User: The target is a glutaredoxin-like protein from Actinomycetota.

Target sequence: MAANEIEFYWRPGCPFCAMLRDDVERSGLPFTDVNIWEEPEAAARVRSVADGNETVPTVFVGEHALVNPSIGELTALVRAEAPELLPGN

Starting binder: SKSKEEIKKEARDEIMEEFEERLEAMEEPEEEDAQELMIEIVMAKVKKIKDENPGVTQADLQKNFEENGLDERWRKVAKEIIERKRKKRQ

Reply: All structures and binding changes here are a computational model's predictions, not observations.

User: The first mutant combines M43K and Q58M. Binder M43 touches target M19, and binder Q58 touches target F16. What happens?

Reply: The pair gives a large predicted gain and becomes the template. K43 keeps the M19 contact and forms a salt bridge with target D22. M58 reaches both F16 and M19, and binder W74 now meets target G13. Charge pairing and added nonpolar contact could both help, though their shares are unknown.

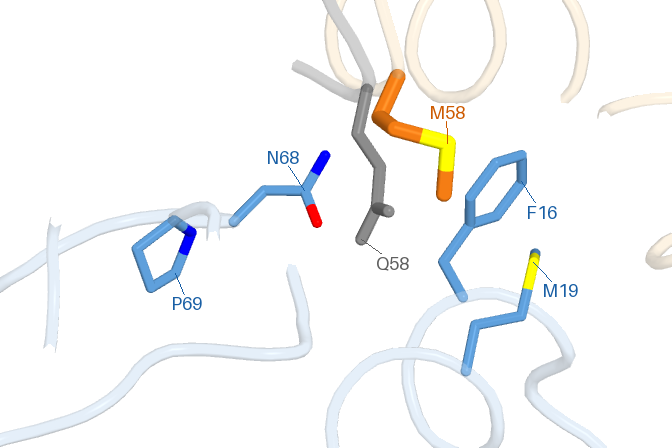
Q58M near target F16 and M19, with the old side chain gray, the new one orange and target residues blue. Throughout, dashed lines are the polar contacts of just the one model drawn; some don't hold up in repeat predictions, and the text doesn't count them.

User: What about K43R with D71N? K43 contacts target M19 and D22, while D71 forms a salt bridge with target R11.

Reply: Predicted binding is reduced, so the template stays. R43 bridges to target D22 and D23 but approaches the like charge of target R26. N71 only grazes target R11 and P15. Either the repulsion or the lost R11 bridge could be responsible.

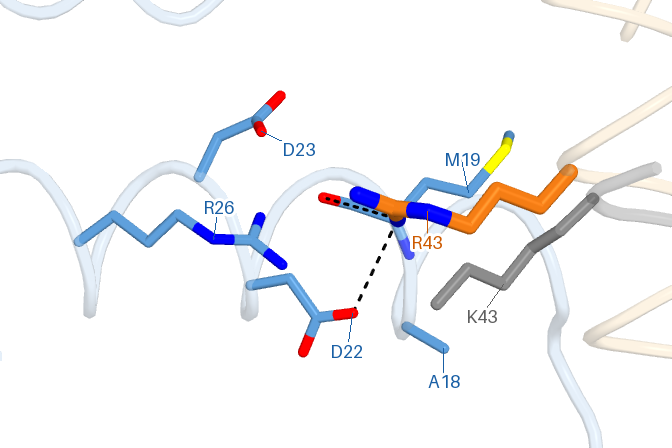
K43R near target M19, D22, D23 and R26.

User: And I39V with E66Q? I39 rests on target P15 and A18, and E66 brushes target T55 and V56.

Reply: This is a poorer predicted binder. V39 touches target G13 and P15 but not A18, and Q66 lies against T55. Binder R75 loses its hydrogen bond to the target's P12 backbone. Valine may be too short, but neither edit is isolated.

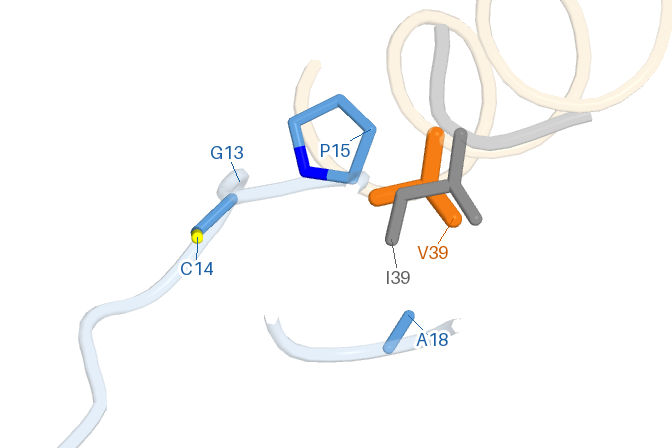
I39V near target G13, P15 and A18.

User: What does D71N do alone, at the salt bridge with target R11?

Reply: Predicted affinity falls sharply. N71 hydrogen-bonds to R11, and binder R75 loses its bond to target P12. A neutral amide appears to be a poor substitute for the charge. The milder loss alongside K43R suggests that R43 was not the problem there.

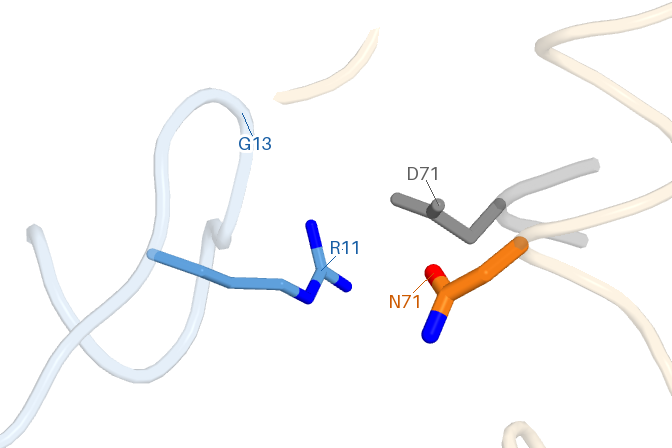
D71N near target R11 and G13.

User: How does V46M fare? V46 sits against target F16 and M19.

Reply: It is computed to be strongly unfavorable. The model cannot place this binder reliably, so its contacts are unknown. A longer side chain may crowd this nonpolar patch.

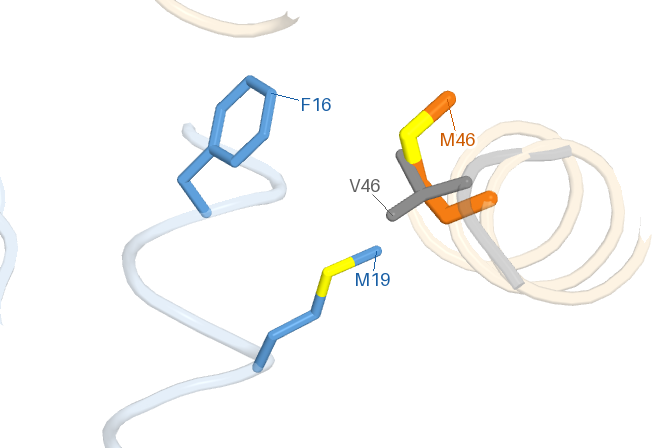
V46M near target F16 and M19.

User: What about R75Q? R75 bonds to the target's P12 backbone and leans on target W37, close to the like charge of target R11.

Reply: The result is a predicted loss. Q75 keeps only a faint contact with W37. Arginine's reach and hydrogen bonding seem to outweigh the repulsion.

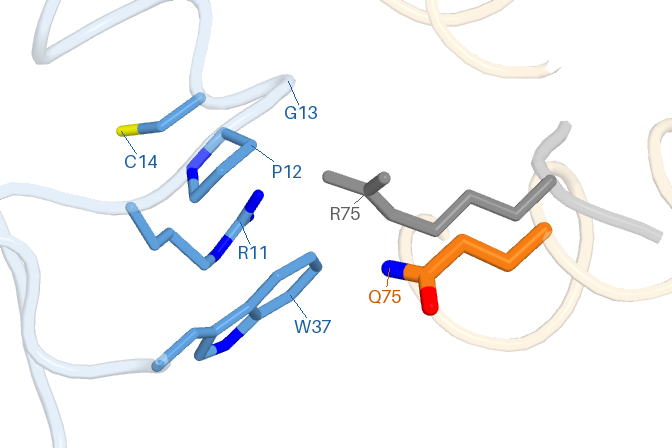
R75Q near target R11, P12 and W37.

User: Suppose R75P replaces that same arginine, together with Q62R. Q62 touches target F16 and N68, and hydrogen-bonds to N68 and the target's V56 backbone.

Reply: Predicted binding is greatly reduced, and no dependable pose emerges. Proline could disrupt the binder's fourth helix, and arginine may not fit at 62, but the two effects cannot be separated.

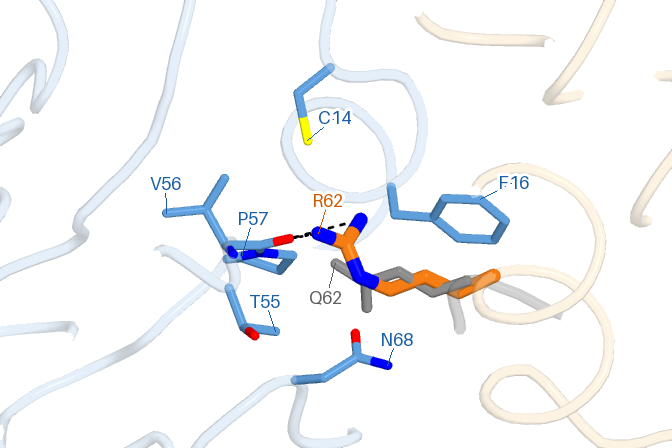
Q62R near target F16, V56 and N68.

User: What follows from Q35L, where Q35 lies against target G13?

Reply: A large predicted loss follows. L35 still touches G13, but binder W74 loses that contact and binder R75 leaves target W37. Glycine offers leucine little to bury against, so a polar residue may sit better here.

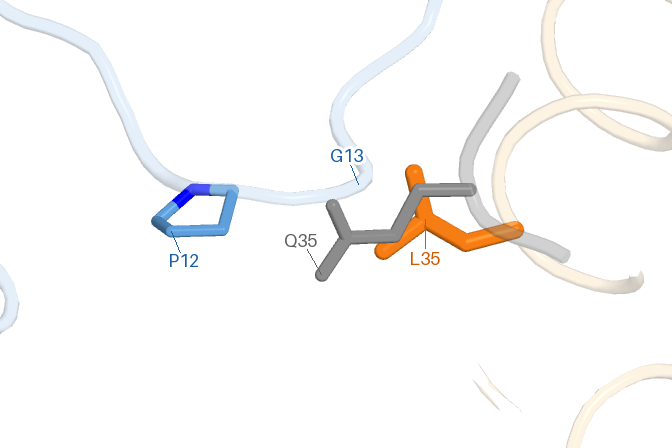
Q35L near target P12 and G13.

User: And V42A with R75E? V42 touches target P15, while R75 contacts target P12 and W37 near R11.

Reply: This mutant is a far poorer predicted binder. A42 only skims target P15 and M19. E75 forms a salt bridge with R11 but gives up P12 and W37. The new charge pair apparently cannot cover the losses at the two positions.

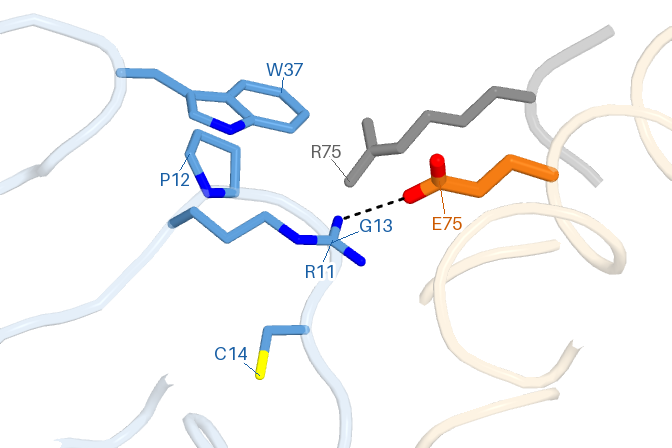
R75E near target R11, P12 and W37.

User: What about M58K with Q62H? M58 covers target F16 and M19, and Q62 contacts target F16, V56 and N68.

Reply: Predicted binding is essentially unchanged, and the template is kept. K58 retains F16 but not M19, while H62 reproduces glutamine's contacts, including the hydrogen bonds. Both edits may be tolerated, or their effects may cancel.

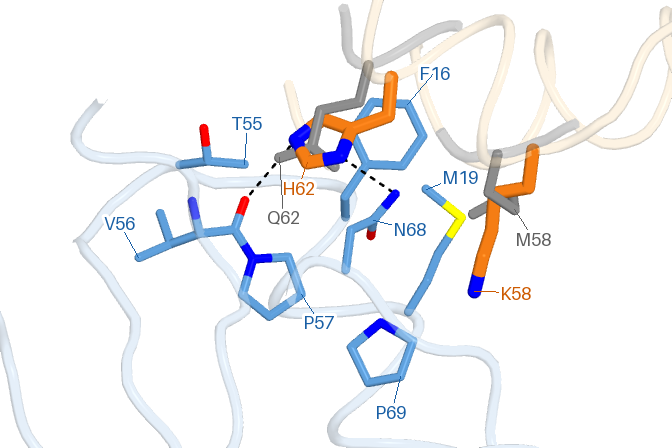
Q62H and M58K near target F16, M19, V56 and N68.

User: How about L61Y with R75D? L61 lies against target F16, and R75 spans target P12 and W37.

Reply: Predicted affinity drops steeply. D75 pairs with target R11 and keeps W37, but lacks the P12 bond. Y61 hardly reaches F16, and binder M58 loses both F16 and target M19. Tyrosine's bulk may upset that cluster, though either edit could contribute.

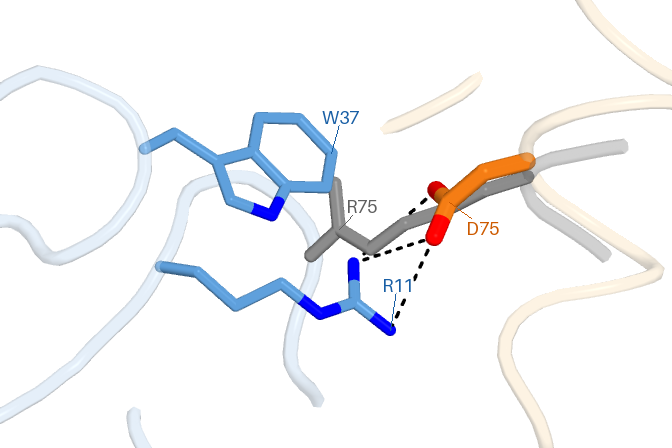
R75D near target R11 and W37, with the old binder laid onto the new pose.

User: What does D71P do in place of the aspartate paired with target R11?

Reply: It brings a large predicted loss. P71 touches R11 without charge pairing, and binder R75 loses its bond to target P12. Binder E66 bridges to R11 instead, but seemingly cannot compensate. As with asparagine, the missing charge is a likely cause, and proline may also strain the helix.

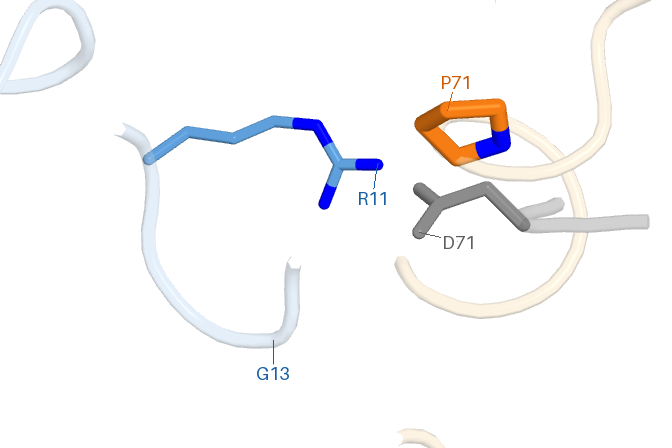
D71P near target R11 and G13.

User: And L61V with F65H? Both original residues press against target F16.

Reply: The combination is computed to be highly unfavorable, and its placement on the target is uncertain. One side chain becomes shorter and the other more polar, which plausibly weakens the nonpolar enclosure of F16.

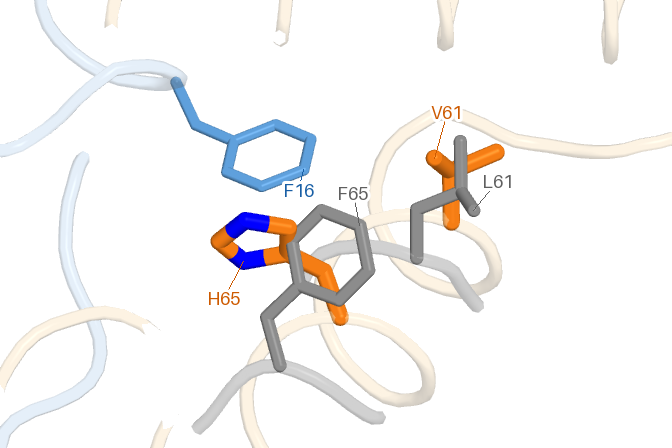
L61V and F65H near target F16.

User: What about M38W with Q62H? M38 grazes target P15, and Q62 touches target F16 and bonds to target V56 and N68.

Reply: Predicted affinity rises substantially, making this the new template. W38 settles against P15. H62 touches F16 and N68 and keeps the V56 backbone bond, though not the bond to N68. Binder R75 loses its bond to target P12, so that bond seems dispensable here. Aromatic rings often stack well on proline, which makes W38 a plausible source of the gain, but no mutant isolates it.

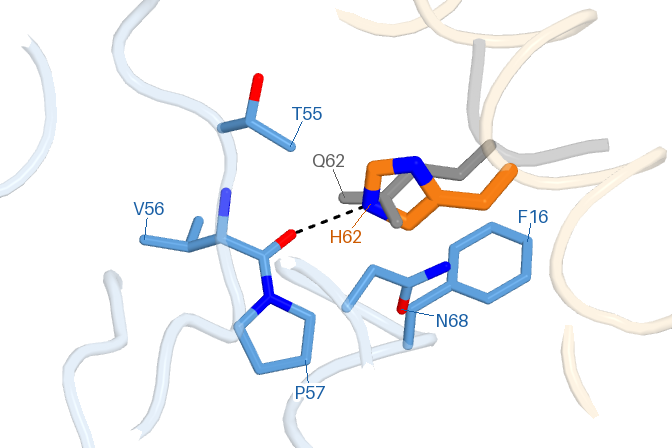
Q62H near target F16, V56 and N68.

User: How does W74I compare? W74 rests on target G13.

Reply: Predicted binding is reduced, so W74 stays. I74 makes no consistent contact with the target. The broad tryptophan ring probably reaches a stretch of backbone that isoleucine cannot.

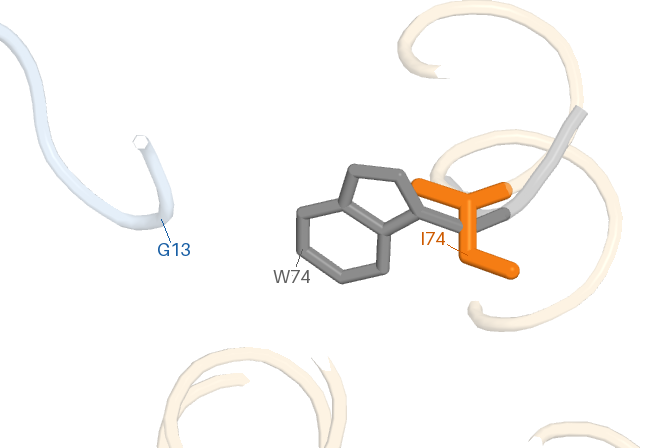
W74I near target G13.

User: And Q35D, at the glutamine touching target G13?

Reply: It gives a predicted gain and is carried forward. D35 still touches G13, while binder R75 regains its bond to target P12, again near target R11. Together with the leucine result, this suggests that a polar side chain suits the position, although the direct contact does not explain aspartate's advantage.

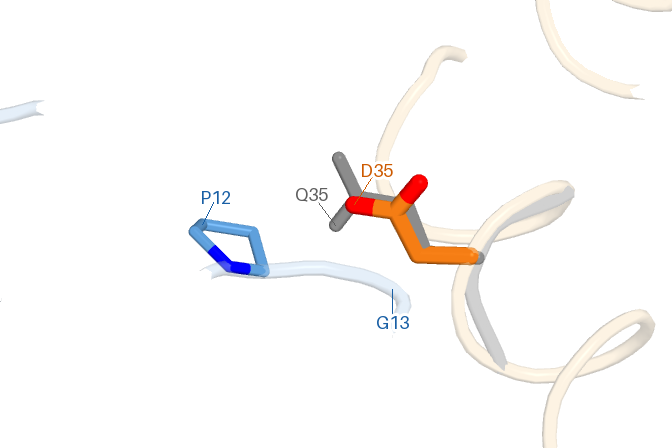
Q35D near target P12 and G13.

User: Which design is best overall?

Reply: The one carrying Q35D, M38W, M43K, Q58M and Q62H. It is a far better predicted binder than the start, and its interface is modelled with confidence.

Final binder: SKSKEEIKKEARDEIMEEFEERLEAMEEPEEEDADELWIEIVKAKVKKIKDENPGVTMADLHKNFEENGLDERWRKVAKEIIERKRKKRQ

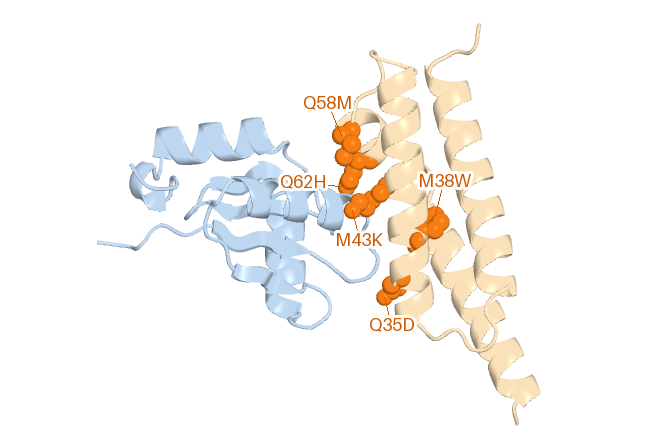
The whole final complex, with the target pale blue, the binder pale orange and side chains that differ from the start as orange spheres.

User: What does this target want from a binder?

Reply: The predictions favor nonpolar cover over target P15, F16 and M19. Binder W38, I39 and V42 surround P15, while M58, L61 and F65 enclose F16, and a compact V46 meets M19. Much of this evidence comes from paired edits, so individual preferences are tentative.

Around that patch, they favor an acid at binder 71 for target R11, a positive side chain at 43 for target D22, and histidine or glutamine at 62 to bond with the target's V56 backbone. Binder D35 and W74 suit target G13, and R75 suits target P12 and W37.

They disfavor removing the charge at binder 71, methionine at 46, leucine at 35 and isoleucine at 74. Mutants that shrink the nonpolar contacts, put tyrosine at 61, introduce helical prolines or replace R75 also show predicted losses, even when an acid at 75 adds a salt bridge.